Interviewer: Which residue stands out at this site?

Designer: A helical tyrosine surrounded by aspartates and glutamates. The target is a barstar (barnase inhibitor) domain-containing protein from Campylobacter, and the binder is a nanobody. All structures and binding outcomes here are computed, not measured.

Interviewer: The target sequence is: MKTITLNGAKMREETAAFEYLARKFGLDPDVKNLDALYDALGEINEATQINLKNRAALSALGGYADDLIAVFTDLAEENERVKFDILS

The starting nanobody, numbered sequentially rather than by an antibody scheme, is: EVQLVESGGGLVQPGGSLRLSCAASGFTFSSYDMSWVRQAPGKGLEWIGRITKKGSTRYNPSLQSLVTISRDNSKNTLYLQMNSLRAEDTATYYCARGGAYSPDSIDYWGQGTTVTVSS

A model of the two together, with the target as the first chain:
């Protein structure tokens, strides 16, 4: 089981969020929007636990925060190898 | 050539139900997220919801109790089920390719089908 913990405090602005996510997941730097992120993360093929800490910091993204979280909830629903948890 | 053709629109009485279809061609339908959007006369575009290529749905919270999006990949068809229709649901309804997480990812639109809710 691979574990990746995302810090919401590192994702307070859209450009910073995608740079951070690219580093955490080893993504192509061309991943710069949520639909591209969803497609790239859809290629995960090993057992992966994704954790989000400091979820409250994502409020800096406004409504985009819910859409970002939806990428991960959809990914975990669609791929039995992926789990997603929001830590308190 | 990508084509999206909506059908199933028409006149329906208040309280009625209607299922719209969107026939897709010119691309691998099962590989794309799909969206429904509507536009009432004289109004802006209103997002209804979307379904990912894997079948996960999200809806406009104001419409969530009235609509259901589904897809049949074997028929290359996207569906919108609408229930308990009201006069304010009168609109042109558009099928769109993409838009699962961002409206900017929509790259093709259908011509739309018109639904009129009136006695």
């Amino acid at each position: 089981m691979k574990t990746i913990t995302l810090n919401g405090a590192k994702m307070r602005e859209e450009t910073a969020a995608f740079e951070y996510l690219a580093r955490k997941f080893g993504l192509d730097p061309d991943v710069k929007n949520l639909d591209a992120l969803y497609d790239a993360l859809g290629e995960i093929n090993e057992a992966t636990q994704i954790n989000l800490k400091n979820r409250a910091a994502l409020s800096a993204l406004g409504g985009y925060a819910d859409d970002l979280i939806a990428v991960f909830t959809d990914l975990a629903e669609e791929n039995e190898r992926v789990k997603f948890d929001i830590l308190s | 050539e990508v084509q999206l053709v909506e059908s199933g629109g028409g006149l329906v009485q208040p309280g009625g139900s209607l299922r719209l279809s969107c026939a897709a061609s010119g691309f691998t339908f099962s590989s794309y997220d799909m969206s429904w959007v509507r536009q009432a006369p004289g109004k802006g575009l209103e997002w209804i919801g979307r379904i990912t290529k894997k079948g996960s749905t999200r809806y406009n919270p104001s419409l969530q109790s009235l609509v259901t999006i589904s897809r049949d990949n074997s028929k290359n068809t996207l569906y919108l089920q609408m229930n308990s229709l009201r006069a304010e649901d009168t609109a042109t309804y558009y099928c769109a390719r993409g838009g699962a997480y961002s409206p900017d990812s929509i790259d093709y639109w259908g011509q739309g089908t018109t639904v009129t809710v009136s006695s």

That is our first reference, the best design so far. What do the mutations T52->L, Y101->V and D104->Y do together?

Designer: Predicted affinity is far lower. In the reference, binder Y101 in CDR3 lies against target L34, D35, Y38, A70 and V71 and hydrogen-bonds to D74, while binder T52 bonds to target E78. Neither replacement can make those side-chain bonds, and the variant has no reliable pose.

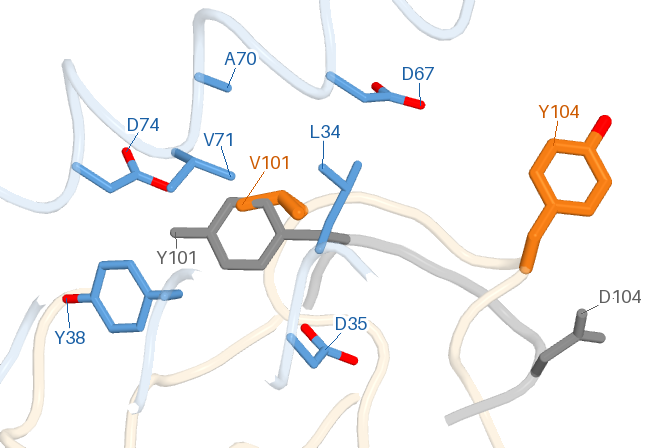
Y101->V and D104->Y with target Y38, V71 and D74; old side chains are gray, new ones orange and target residues blue. The close-ups each come from a single predicted structure, whose polar contacts are dashed; only those that persist from model to model count as bonds in the text.

Interviewer: What about K54->R, in CDR2?

Designer: Computed binding goes up, and this becomes the reference. Arginine still rests against target E78 and adds a hydrogen bond to target Y38, plausibly through its longer reach.

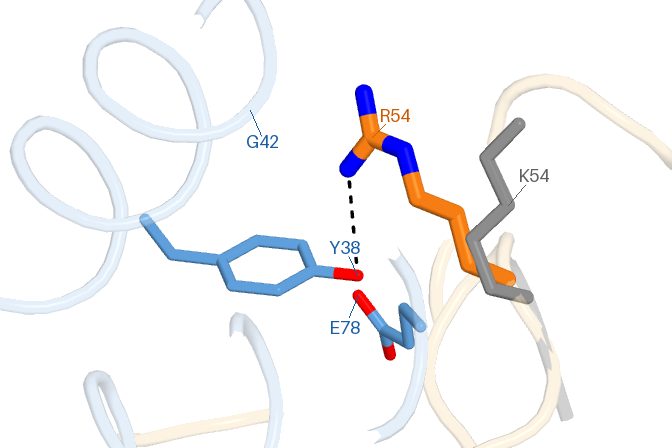
K54->R with target Y38, G42 and E78.

Interviewer: And T52->L alone?

Designer: A large predicted loss. Leucine touches target Y38, D74 and E78 but gives up threonine's hydrogen bonds to Y38 and E78. Binder K53 also loses its salt bridge to target D39. The new contacts apparently fail to compensate in this setting.

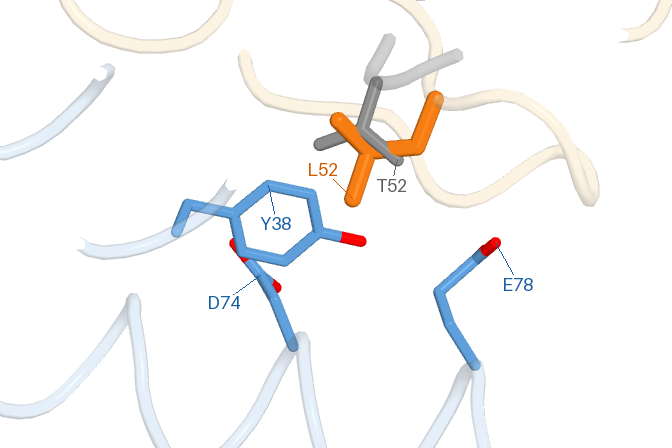
T52->L with target Y38, D74 and E78.

Interviewer: How does A100->Y, in CDR3, fare?

Designer: It is much less likely to bind, by the model. Alanine only grazes target D35, and the tyrosine variant cannot be placed with confidence. Perhaps the ring lacks room among its present neighbours.

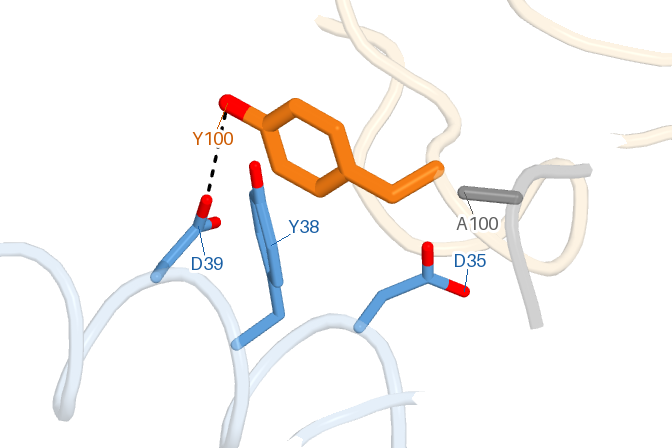
A100->Y with target D35, Y38 and D39.

Interviewer: Take S56->K, G99->N and Y101->N together.

Designer: Computed binding drops steeply, leaving no dependable pose. The variant removes the Y101 ring and the S56 hydroxyl, from a serine that bonds to target E77 and E78, and enlarges a glycine beside target D35. Any of these could matter.

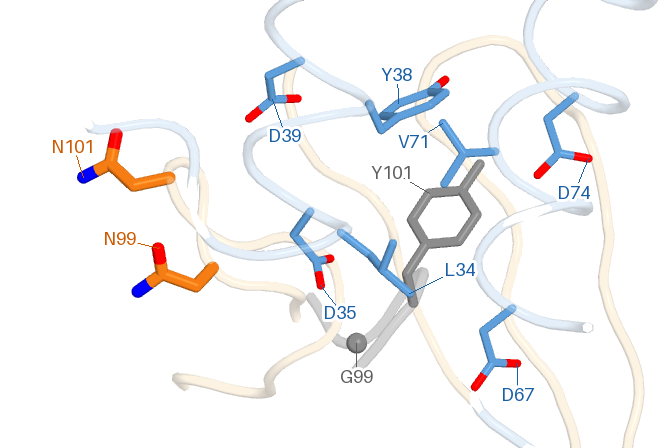
Y101->N and G99->N, overlaid on the earlier pose, with target D35, Y38 and D74.

Interviewer: What about D33->V, in CDR1, with R54->L?

Designer: The predicted effect is strongly negative. Valine removes a like charge near target D35 and D39 and touches Y38. However, leucine loses arginine's bond to Y38 and scarcely reaches target E78, and the binder's K53 salt bridge disappears. Those losses may outweigh any relief from repulsion.

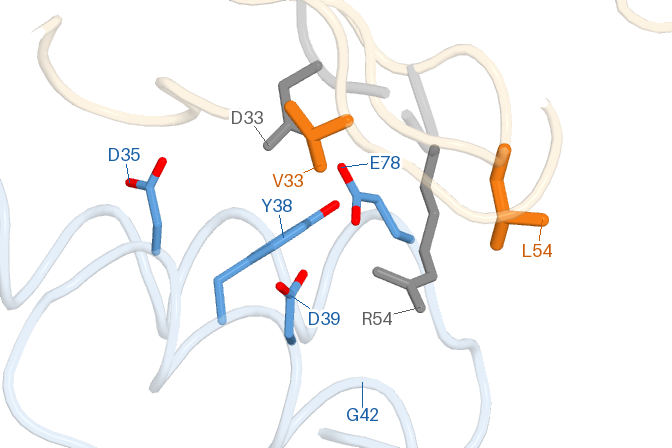
R54->L and D33->V with target D35, Y38, D39 and E78.

Interviewer: And R50->F, R54->Q and G99->E?

Designer: Predicted affinity is much lower, and the pose is uncertain. Phenylalanine cannot keep binder R50's salt bridge to target D74. Removing two positive charges while adding a negative one probably suits this acidic surface poorly.

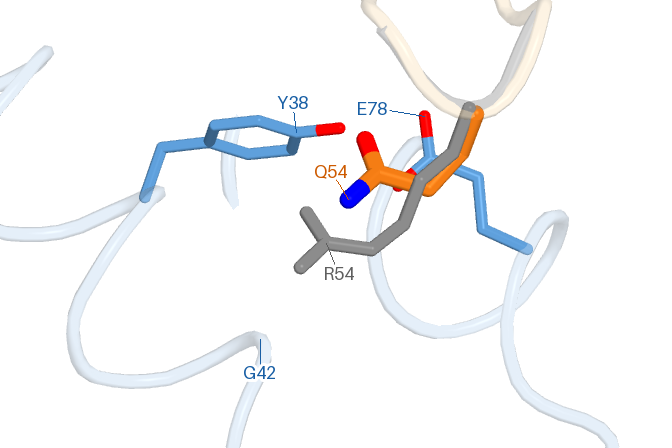
R54->Q, overlaid on the earlier pose, with target Y38 and E78.

Interviewer: Suppose R54->K comes with Y101->L.

Designer: Computed binding falls sharply, with no settled pose. Lysine undoes the earlier gain, while leucine lacks tyrosine's flat ring and a hydroxyl for target D74.

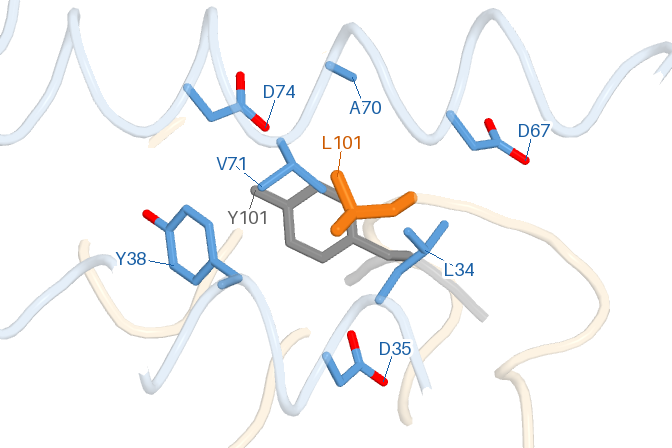
Y101->L with target L34, Y38, V71 and D74.

Interviewer: What happens with T52->H, S56->R and Y101->I?

Designer: Another large predicted loss. Two small residues that bond to target E78 become bulky, and the ring at 101 goes. Without a trustworthy pose or separate mutations, the cause stays open.

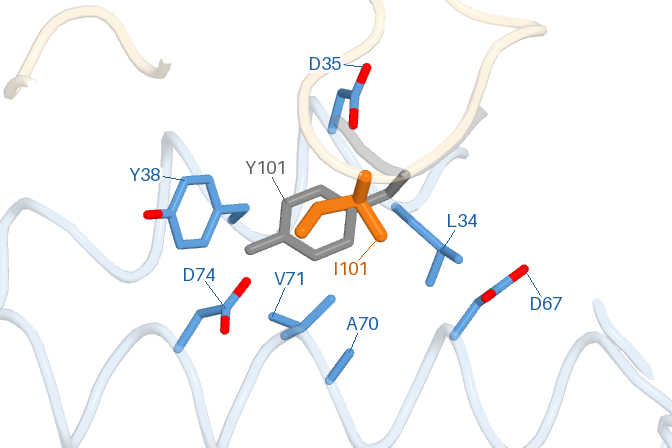
Y101->I with target L34, Y38, V71 and D74.

Interviewer: And Y101->V by itself?

Designer: The model finds it far less likely to bind and gives no clear placement. This isolates position 101: the reference appears to depend on that tyrosine covering the patch around target Y38 and V71 and reaching D74.

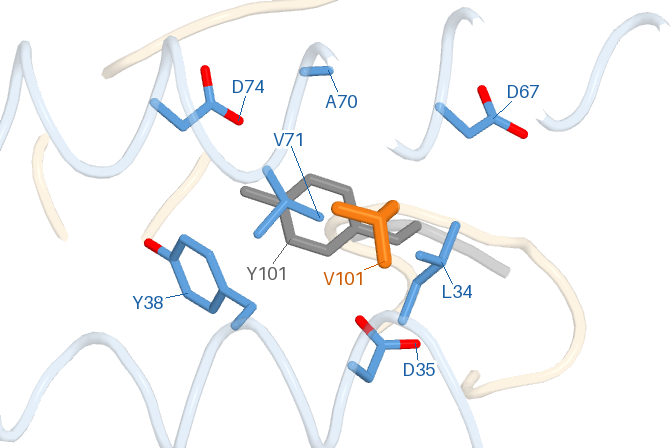
Y101->V with target Y38, A70, V71 and D74.

Interviewer: What about D104->Y alone?

Designer: Predicted affinity is far lower. Neither residue makes a lasting contact with the target, so the contacts do not explain it.

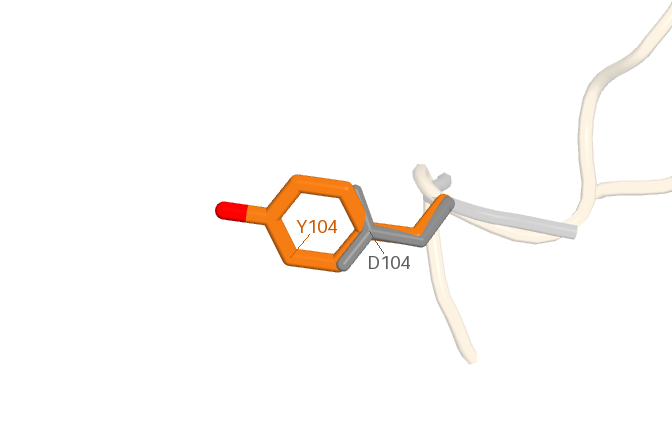
D104->Y, with no target residue near enough to draw.

Interviewer: How about D33->I, T52->L and A100->Y together?

Designer: A predicted gain, and all three carry forward into the reference. The pose shifts. Binder Y100 now lies against target Y38 and V71 and bonds to D74, while binder Y101 sits by target L34, Y64 and D67. Binder I33 touches Y38 in place of a repelling aspartate, and L52 meets target D74 and E78.

Two of these mutations are heavy predicted losses alone, so they seem to depend on the combination and its new pose. No single one earns the credit.

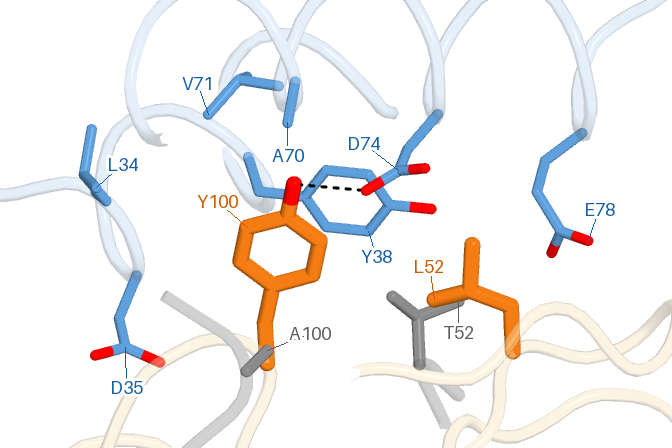
A100->Y and T52->L with target Y38, V71, D74 and E78.

Interviewer: From there, what do L52->T, R54->L and Y100->K do?

Designer: Computed binding goes far down, and no convincing pose emerges. The variant gives up the Y100 ring, the leucine against target D74 and E78, and the arginine that now forms a salt bridge with target E80.

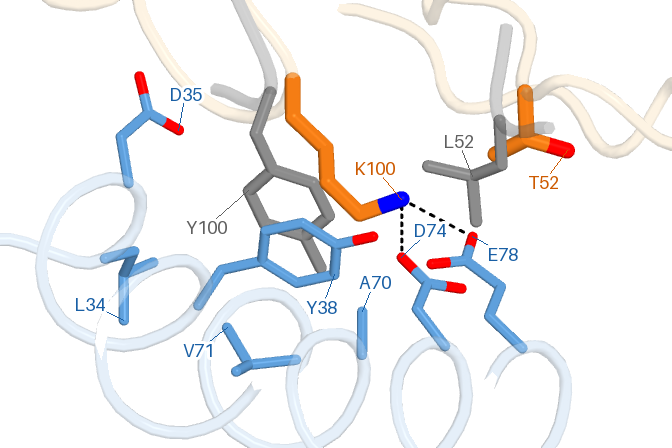
Y100->K and L52->T with target Y38, D74 and E78.

Interviewer: And L52->F with Y101->D?

Designer: The predicted effect is strongly negative, with the pose unresolved. Aspartate puts a negative charge where tyrosine bonds to target D67, which may repel, and phenylalanine may crowd position 52.

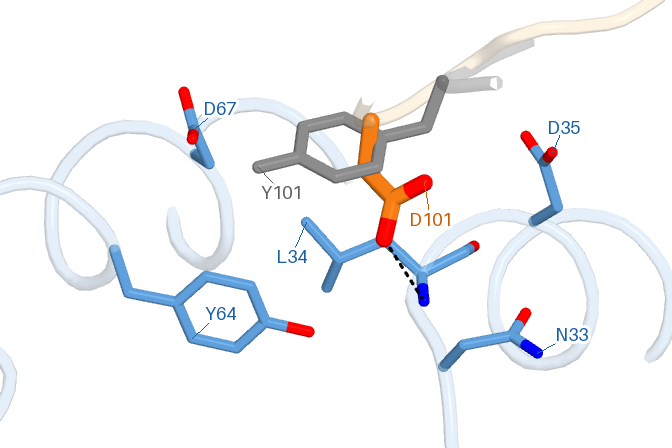
Y101->D with target L34, D35, Y64 and D67.

Interviewer: What about Y100->I with Y101->K?

Designer: Predicted affinity is much lower. Both rings go, along with the hydroxyls facing target D74 and D67, and the model cannot position the binder reliably.

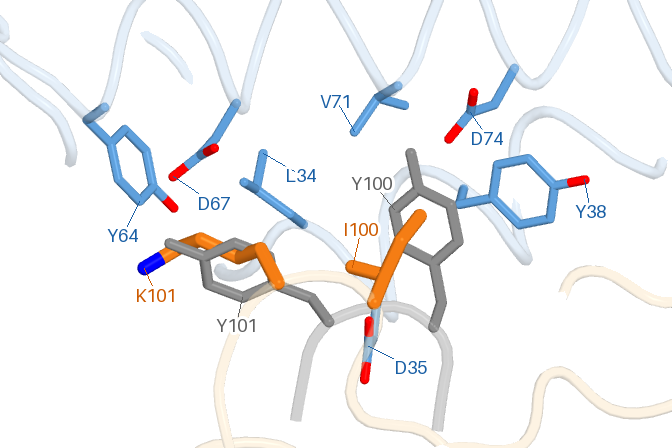
Y100->I and Y101->K with target Y38, Y64, D67 and D74.

Interviewer: And just Y100->K?

Designer: A large predicted loss, again without a firm pose. Lysine complements the target's charge, but apparently cannot replace a ring lying against target Y38 and V71.

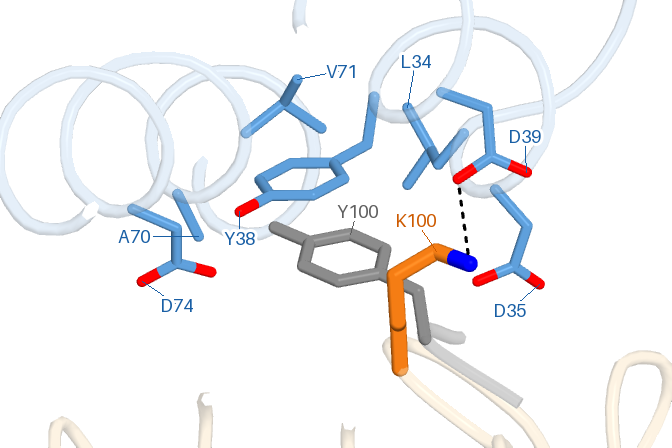
Y100->K with target D35, Y38, V71 and D74.

Interviewer: What comes of R54->K with Y101->V?

Designer: Predicted affinity is higher, making this the reference. Lysine keeps the contacts with target E78 and E80. Valine loses target Y64 and D67 but keeps L34 and the backbone bond to D35, while binder Y100 gains a bond to the backbone of target A70. Valine is probably tolerated now because Y100 fills the aromatic role, though neither mutation's share is isolated.

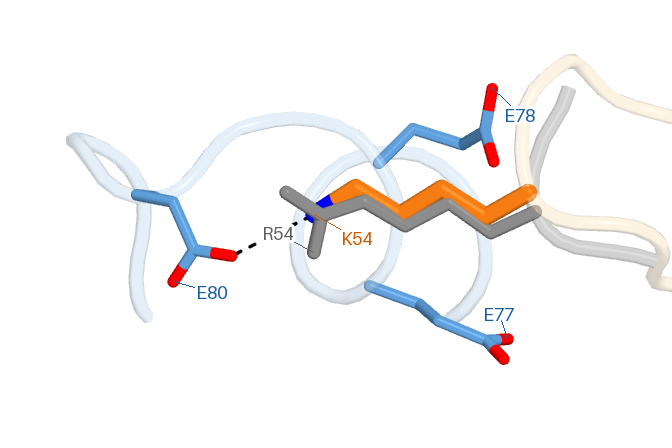
R54->K with target E77, E78 and E80.

Interviewer: How does L52->N do?

Designer: Computed binding goes down. Asparagine adds hydrogen bonds to target D74 and E77, but binder K54 loses its E80 salt bridge and its backbone bond to E78, and binder S102 its backbone bond to target D35. The exchange seems unfavorable overall.

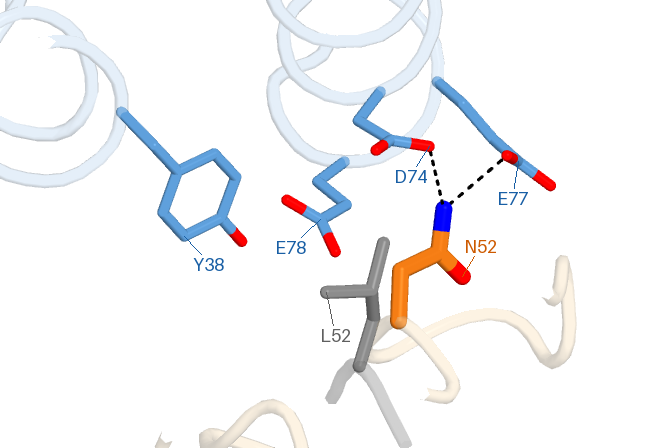
L52->N with target D74, E77 and E78.

Interviewer: And R50->H, S102->Y and S105->Y?

Designer: That variant is far less likely to bind, by the model. Binder Y105 reaches target N33, but both serines' hydrogen bonds to target D35 vanish, as do the salt bridges from binder R50, K54 and R58. Those losses likely dominate.

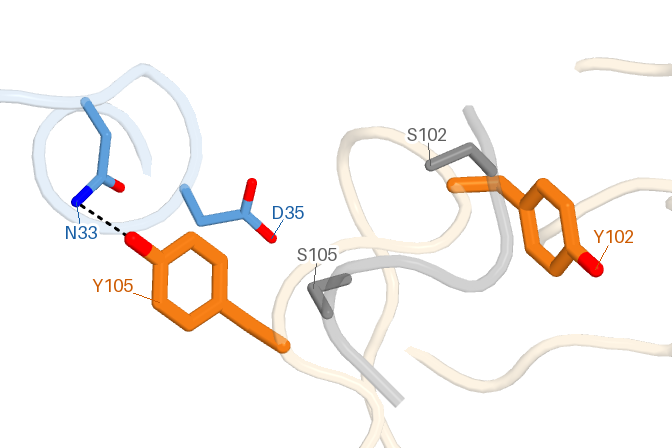
S105->Y and S102->Y with target N33 and D35, the old binder overlaid on the new pose.

Interviewer: Which design is best overall?

Designer: The one carrying D33->I, T52->L, A100->Y and Y101->V, with lysine restored at 54. Its predicted affinity is far higher than the start's, and its modelled interface is confident.

Its sequence is: EVQLVESGGGLVQPGGSLRLSCAASGFTFSSYIMSWVRQAPGKGLEWIGRILKKGSTRYNPSLQSLVTISRDNSKNTLYLQMNSLRAEDTATYYCARGGYVSPDSIDYWGQGTTVTVSS

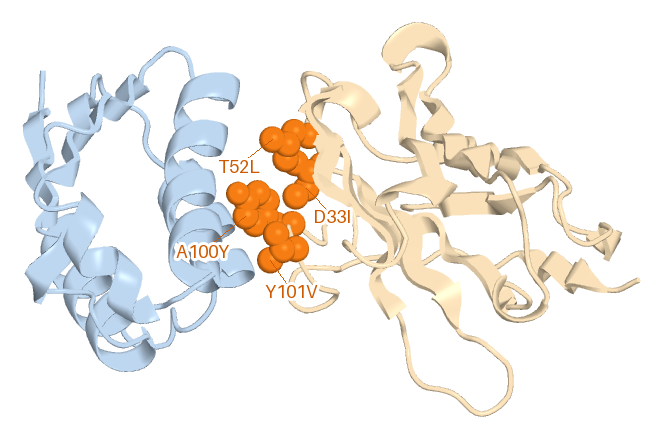
The final complex, with the target pale blue, the binder pale orange and side chains that differ from the start as orange spheres.

Interviewer: So what does this target want from a binder?

Designer: The predictions favor a CDR3 tyrosine lying against target Y38 and V71 and bonding to D74. It does best at binder position 100, accompanied by hydrophobic I33, L52 and V101. Around it, they favor positive side chains, with binder R50, K54 and R58 pairing with target D74, E80 and D67 respectively. Binder K53 and K54 hold target E78, while the CDR3 backbone and the small serines at 102 and 105 hold target D35.

They argue against replacing that central tyrosine, even with a positive residue, and against tyrosine at 104. On the weaker evidence of combined mutations, they also disfavor adding acidic residues, stripping positive charge from CDR2 and enlarging the serines beside D35.